# Reading an antibody interface on a DUF1858 protein

The surface this binder covers is mostly helical, with a short lysine-proline-glycine loop running between helices. Valines, alanine, leucine and methionine give it nonpolar patches, with charged side chains alongside. It belongs to a DUF1858 domain-containing protein from Bacillota, and the binder is an antibody Fv.

Target sequence: MEKVLNIHESIFDMVSRHPEVVGIMVELGFKDIAKPGMLQTAGRIMTLSKGMKLKKMNMETVRLTFQQHGFHVIE

Starting design: VH: EVQLLESGGGLVQPGGSLRLSCAASGFTFSDNSMSWVRQAPGKGLELVSDIFSKDNGNATYYSDSVKDRFTISRDDSKNTLYLQMNSLRAEDTAVYYCTVDLDDDDEYWGQGTLVTVSS VL: DIQLTQSPSSLSASVGDRVTITCRASQSLRYGGINFLHWYQQKPGKAPKLLIYRASILQSGVPSRFSGSGSGTDFTLTISSLQPEDFATYYCQHAYVDGSTFGGGTKVEIK

Backbone model:
Amino acid sequence: MEKVLNIHESIFDMVSRHPEVVGIMVELGFKDIAKPGMLQTAGRIMTLSKGMKLKKMNMETVRLTFQQHGFHVIE
Amino acid sequence: EVQLLESGGGLVQPGGSLRLSCAASGFTFSDNSMSWVRQAPGKGLELVSDIFSKDNGNATYYSDSVKDRFTISRDDSKNTLYLQMNSLRAEDTAVYYCTVDLDDDDEYWGQGTLVTVSS
Amino acid sequence: DIQLTQSPSSLSASVGDRVTITCRASQSLRYGGINFLHWYQQKPGKAPKLLIYRASILQSGVPSRFSGSGSGTDFTLTISSLQPEDFATYYCQHAYVDGSTFGGGTKVEIK
């Protein structure tokens, strides 16, 4: 089945369903998400949408990178 | 030019308290997560605590060995990281390092400060 | 809890030797195509220094004689031609969302 990511759900919830999301986010440049404690704390309120705005990241880059890992990204 | 300078270590009795400081320079302090890592004499390394950047709400993490006894904090106006250590035990004896991991994958460590917990 | 076992615990070598150190994890450290395994060098009385991150990427300023390889559970640090400044203790580290763990270390000594 196709793996789906909503950019507005919490990072914690994404990772709970798809643990590989942590590594993909690190590949994109969100390296702090893999640090001990980040997911369980800030990750419960942080979303991919917010992280992209903070890092001024291009949505197309994010979509393509997740697509390479078998994810369909919805907004 | 990144510098991390720990201070506040010393000899303390079991049950006592100490506050460690780490003065930071050479980077934008508030944008970066910071950590305390310790090394007992003749032993390996152990993560003590993390504190995350301002953009991540300065959220904190503690290893199980120090949870409820140690408190990590930061003062972004003074570029200083702190570790408040309460209810100290003999097994807390270690060199304590502060560390920072910058966005460009550079990682820096201070020289460390020795904490000795002994009667 | 993830355990890291380093081998050997110590070794003696001469300048110019090829040195190989291994780190074995009790479960896979690979998530989303990235291996969350790092290598540190520590000299006596000094803070650890990151050498290699994510199994194979050299930290800025680290000489090219250092390399890392492996994936999943089995990882290797290689020094292709040992230099006098490389006599130190080497640690592998896994750090991920639930915590951090370091290997027991490998001491590389002058023969």

The structures and every effect on binding described here come from computation, not from experiment. Binder residues are marked VH or VL and numbered sequentially along each chain; unmarked residues are the target's. Each trial starts from the best design so far, called the parent.

## Trial 1: VL V97Y

Q: VL V97, in CDR-L3, rests against V22, A34 and L39, with backbone hydrogen bonds to A34, G37 and Q40. What does a swap to tyrosine do?

A: It comes out behind in the prediction, so valine stays. Tyrosine keeps the hydrogen bonds and reaches V15 but no longer packs against A34. That trade does not clearly explain the loss.

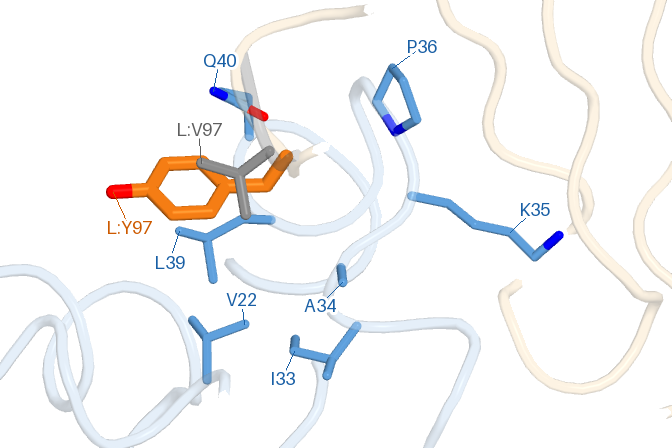
VL V97Y near V22, A34, L39 and Q40, with the old side chain gray, the new one orange and target residues blue. Throughout, dashed lines are the polar contacts of just the one model drawn; some don't hold up in repeat predictions, and the text doesn't count them.

## Trial 2: VL A95E

Q: VL A95, also in CDR-L3, touches P36 in the target's loop. How does glutamate fare here?

A: The design is more likely to bind, by the model, and becomes the parent. Glutamate keeps the P36 contact and forms a salt bridge with K35, while VH A59 gains contact with T41. Pairing with the positive lysine is the likely benefit.

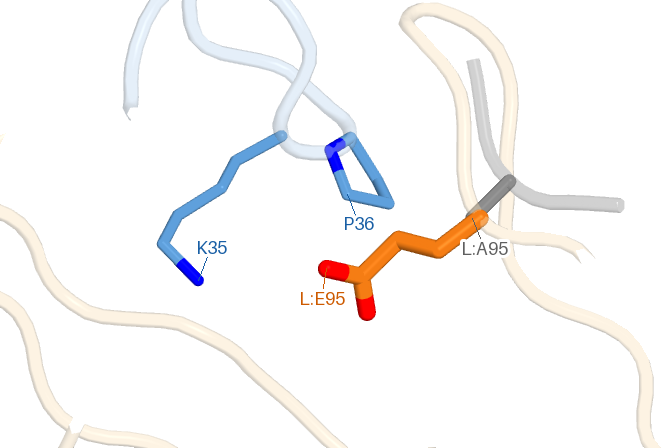
VL A95E beside K35 and P36.

## Trial 3: VL Y96N

Q: Next along the loop, VL Y96 lies against V22 and A34. What if it becomes a smaller, polar asparagine?

A: The prediction is about level, and the parent stays. Asparagine gives up that packing and makes a backbone hydrogen bond with A34. VL V97 loses its packing against A34, while VL F36 picks up V22 and G23, which may compensate.

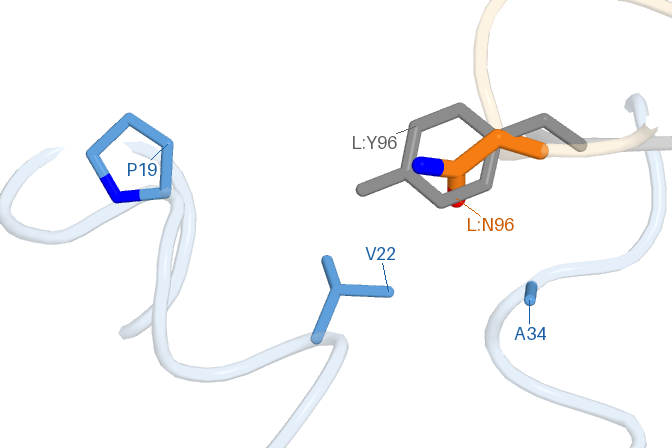
VL Y96N with P19, V22 and A34.

## Trial 4: VH D101R and VL G99Q

Q: VH D101, in CDR-H3, forms a salt bridge with K35, and VL G99, in CDR-L3, only grazes P36. What follows when they become arginine and glutamine?

A: The pair comes out behind in the prediction and is dropped. Arginine puts a positive charge near K35, glutamine still just brushes P36, and CDR-L3 loses packing against A34 and a hydrogen bond to Q40. Repulsion is a plausible cause, but neither swap is tested alone.

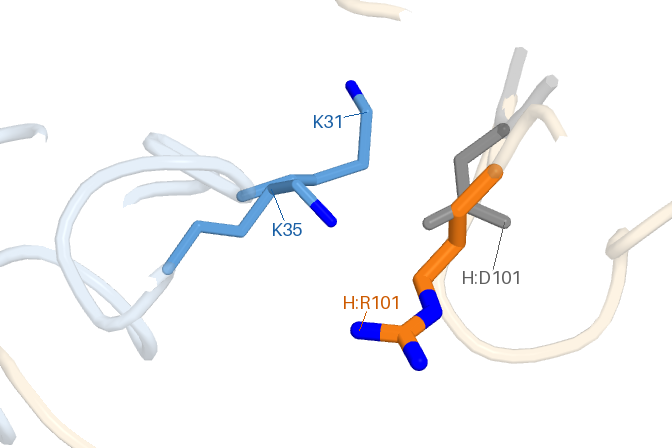
VH D101R with K31 and K35.

## Trial 5: VL Y96V

Q: The parent still has VL Y96 against V22 and A34. How does a small, nonpolar valine compare?

A: By the model, it is about as likely to bind, and it is not kept. Valine hardly reaches either residue, and VL V97 stops packing against A34. However, VL Y31 gains P19, and VL F36 gains V22 and G23. Neighbors again seem to cover for the missing ring.

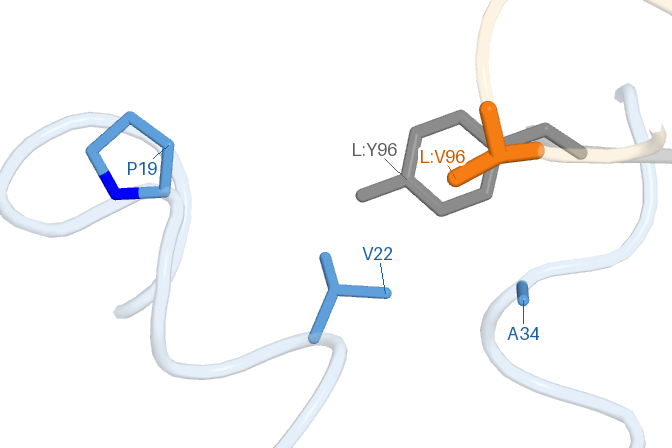
VL Y96V with P19, V22 and A34.

## Trial 6: VH A59L

Q: VH A59, in CDR-H2, sits against T41. What happens with the larger leucine?

A: The variant falls far behind in the prediction and is discarded. The model cannot place it on the target with confidence, so its contacts are unknown. Perhaps the space beside T41 is too tight for leucine.

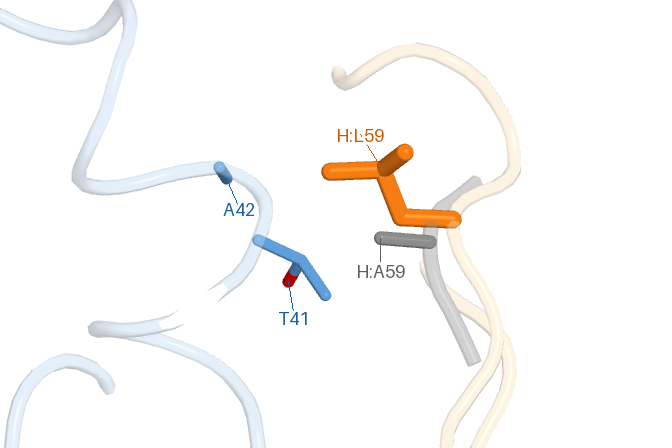
VH A59L laid onto the parent's pose, near T41 and A42.

## Trial 7: VH D101S and VL F36M

Q: VH D101 pairs with K35, while VL F36, in CDR-L1, touches V26 and A34. What do serine and methionine do in their places?

A: This design is far less likely to bind, by the model, and the parent stands. No reliable arrangement of the complex emerges. Serine removes a charge and methionine replaces a rigid ring with a flexible chain; either or both could be responsible.

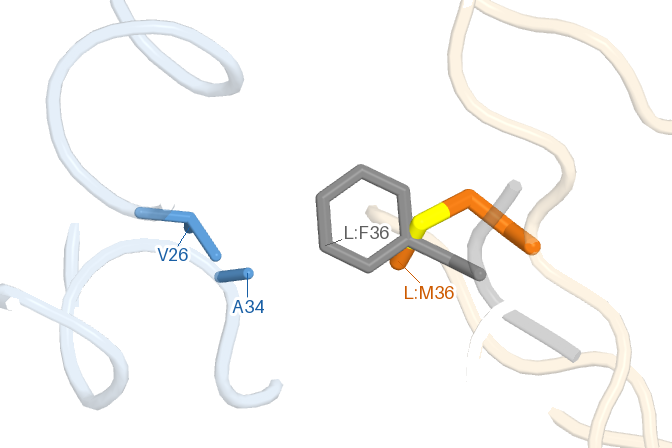
VL F36M laid onto the parent's pose, near V26 and A34.

## Trial 8: VH G57F and VL Y96N

Q: VH G57, in CDR-H2, has no consistent target contact, and VL Y96 touches V22 and A34. What comes of swapping them to phenylalanine and asparagine?

A: The pair comes out ahead in the prediction, and both swaps are carried forward. Phenylalanine settles against A42 and I45, while the VL contacts shift as in trial 3. Since VL Y96N alone is neutral on this same parent, the gain probably comes from VH F57 covering a nonpolar patch.

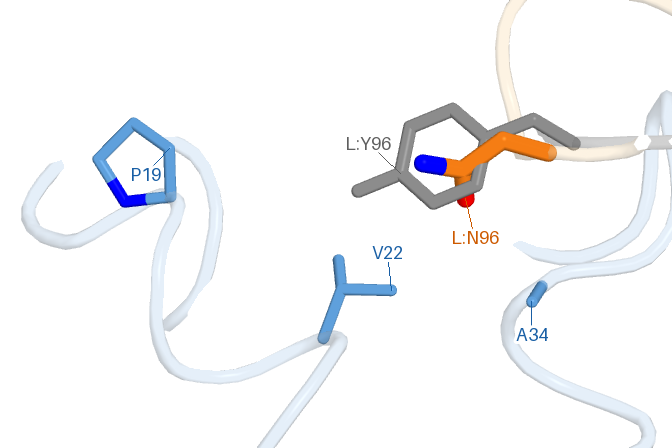
VL Y96N in trial 8, with P19, V22 and A34.

## Trial 9: VH D55E

Q: VH D55, in CDR-H2, leans on L54. What does lengthening it to glutamate do?

A: Little changes in the prediction, so aspartate remains. Glutamate touches the same leucine, and with no new charged partner, its extra reach appears to add nothing.

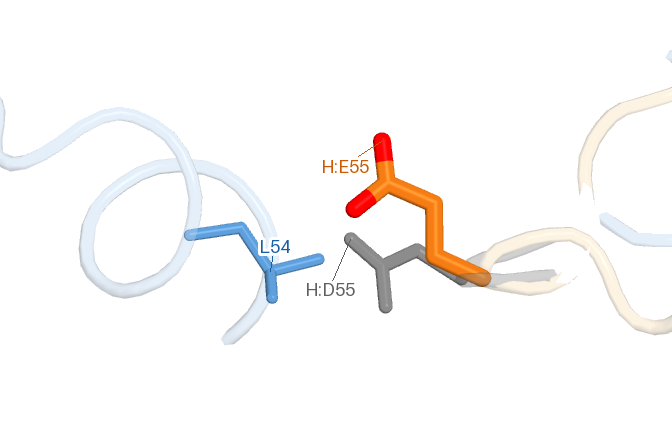
VH D55E beside L54.

## Trial 10: VH D101E

Q: VH D101 has its salt bridge with K35 and a backbone hydrogen bond to K31. How does the same lengthening fare here?

A: The two designs finish about even in the prediction, and the parent is retained. Glutamate keeps the salt bridge and packs against K31 in place of the hydrogen bond. This suggests that either acid can serve K35.

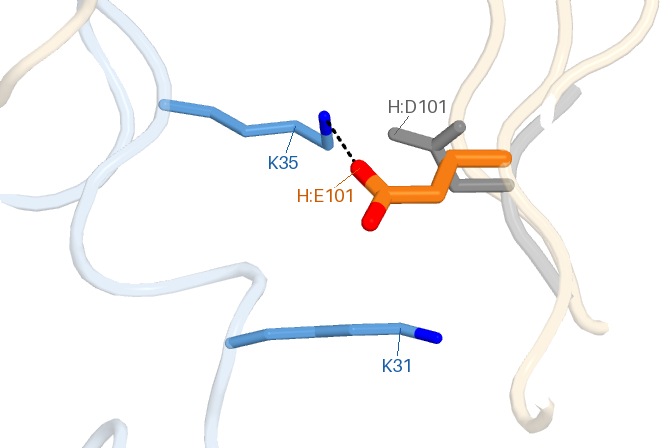
VH D101E with K31 and K35.

## Trial 11: VL V97Y

Q: In the current parent, VL V97 touches V22 and L39 and shares a backbone hydrogen bond with A34. What does tyrosine do in this setting?

A: Now it makes the design more likely to bind, by the model, and it is kept. Tyrosine holds V22 and L39 and extends to V15. Backbone hydrogen bonds to G37 and Q40 replace the one to A34.

In trial 1, valine already has those bonds, plus packing against A34 to lose. Here it has neither, so tyrosine plausibly offers a better trade. Which of the intervening swaps causes the reversal is not isolated.

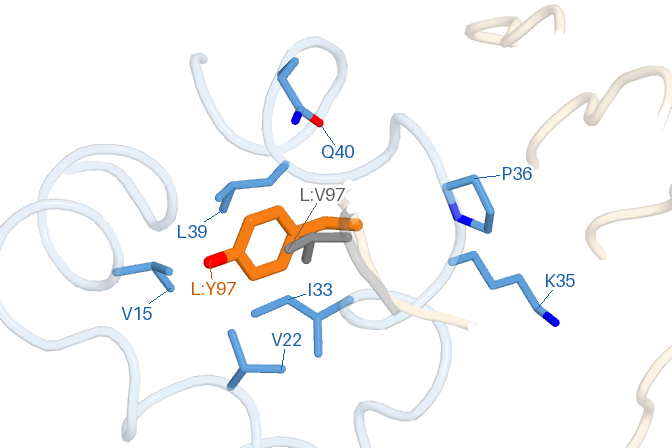
VL V97Y among V15, V22, L39 and Q40.

## Trial 12: VH A59S

Q: VH A59 still rests on T41. What if a swap to serine adds a hydroxyl?

A: The prediction is essentially a tie, and alanine stays. Serine keeps the T41 contact. Taken with the leucine result, this suggests that size matters more here than polarity.

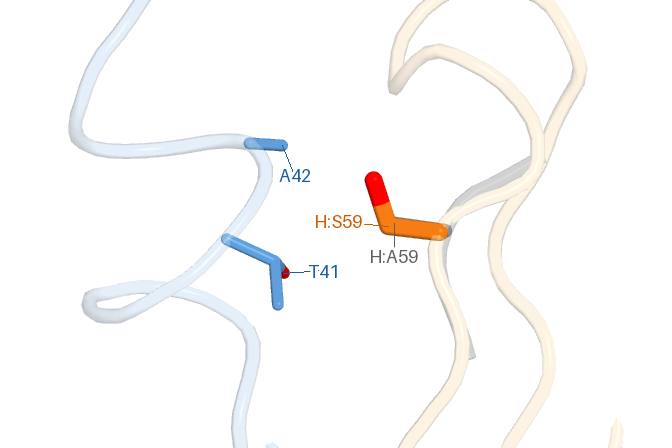
VH A59S with T41 and A42.

## Trial 13: VL G99V

Q: VL G99 makes only glancing contact with P36. How does a branched valine fare?

A: By the model, the variant is less likely to bind, so glycine is retained. Valine also scarcely meets P36, and VL Y97 gains a backbone hydrogen bond with A34, so the contacts do not explain the loss. The binder's loop may need glycine's flexibility, which could also matter in trial 4.

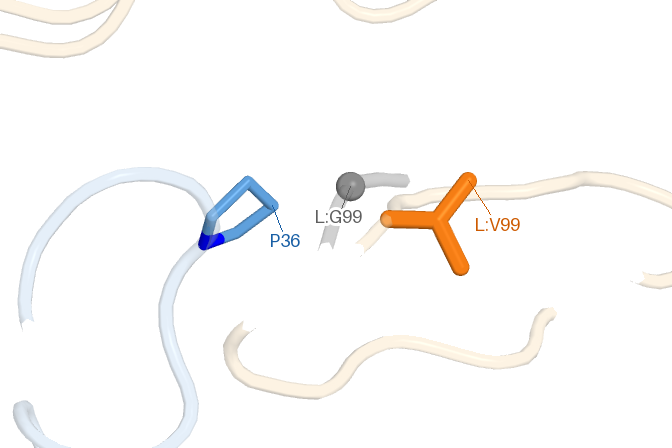
VL G99V beside P36.

## Trial 14: VH F57I

Q: VH F57 now covers A42, I45 and M46. What happens when isoleucine replaces the ring?

A: It runs roughly level in the prediction and is not adopted. Isoleucine loses M46 but keeps A42 and I45, so nonpolar cover of that patch seems sufficient without an aromatic ring.

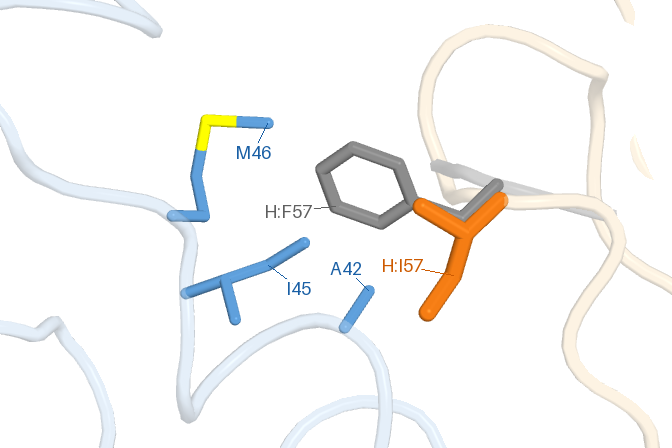
VH F57I with A42, I45 and M46.

## Trial 15: VH N56I

Q: VH N56, in CDR-H2, touches M38 and A42. What does a nonpolar isoleucine do here?

A: The model finds it about equally likely to bind, and the parent holds. Isoleucine keeps M38 and trades A42 for D32, while VH D55 loses L54. The contacts appear to shift without net benefit.

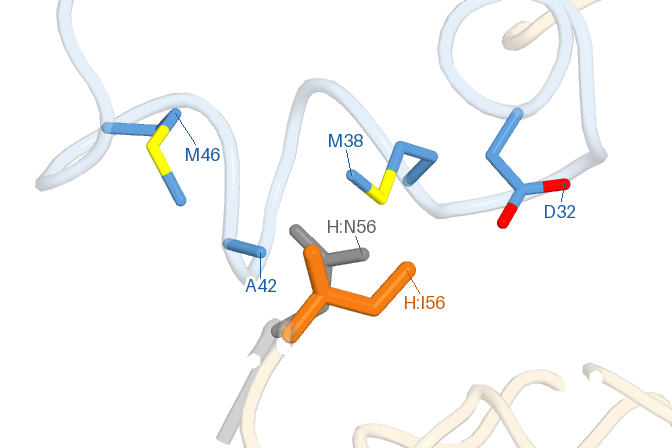
VH N56I with D32, M38, A42 and M46.

## What this target wants

The best design is the one from trial 11, carrying VH G57F, VL A95E, VL Y96N and VL V97Y. It comes out far ahead of the start in the prediction, with a confidently modelled interface.

Final design: VH: EVQLLESGGGLVQPGGSLRLSCAASGFTFSDNSMSWVRQAPGKGLELVSDIFSKDNFNATYYSDSVKDRFTISRDDSKNTLYLQMNSLRAEDTAVYYCTVDLDDDDEYWGQGTLVTVSS VL: DIQLTQSPSSLSASVGDRVTITCRASQSLRYGGINFLHWYQQKPGKAPKLLIYRASILQSGVPSRFSGSGSGTDFTLTISSLQPEDFATYYCQHENYDGSTFGGGTKVEIK

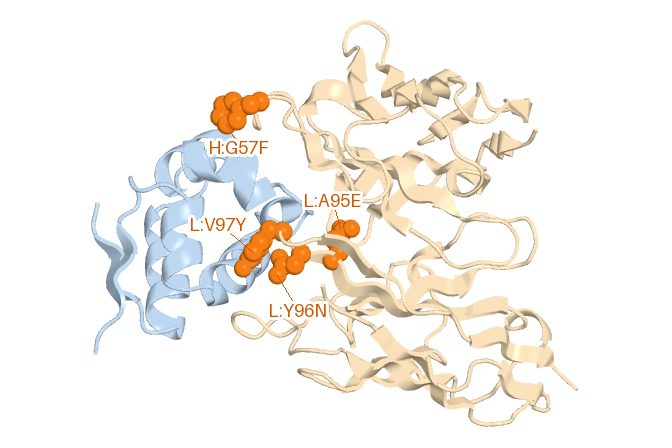
The whole final complex, with the target pale blue, the binder pale orange and side chains that differ from the start as orange spheres.

The predictions favor acids around K35: glutamate at VL 95, and aspartate or glutamate at VH 101. They also favor nonpolar cover on either side of the target's loop. Phenylalanine or isoleucine at VH 57 suits A42 and I45, while tyrosine at VL 97 suits V15, V22 and L39, though only in the later setting. VL F36 lies over V22, G23, V26 and A34. VH L47, VH F52 and VH Y61 cradle the loop itself, but no trial tests them.

VL 96, VH 55 and VH 56 tolerate the swaps tried. The predictions favor keeping VH 59 small and VL 99 a glycine. They also caution against removing the VH 101 acid or the VL 36 ring, although those losses are seen only in paired swaps.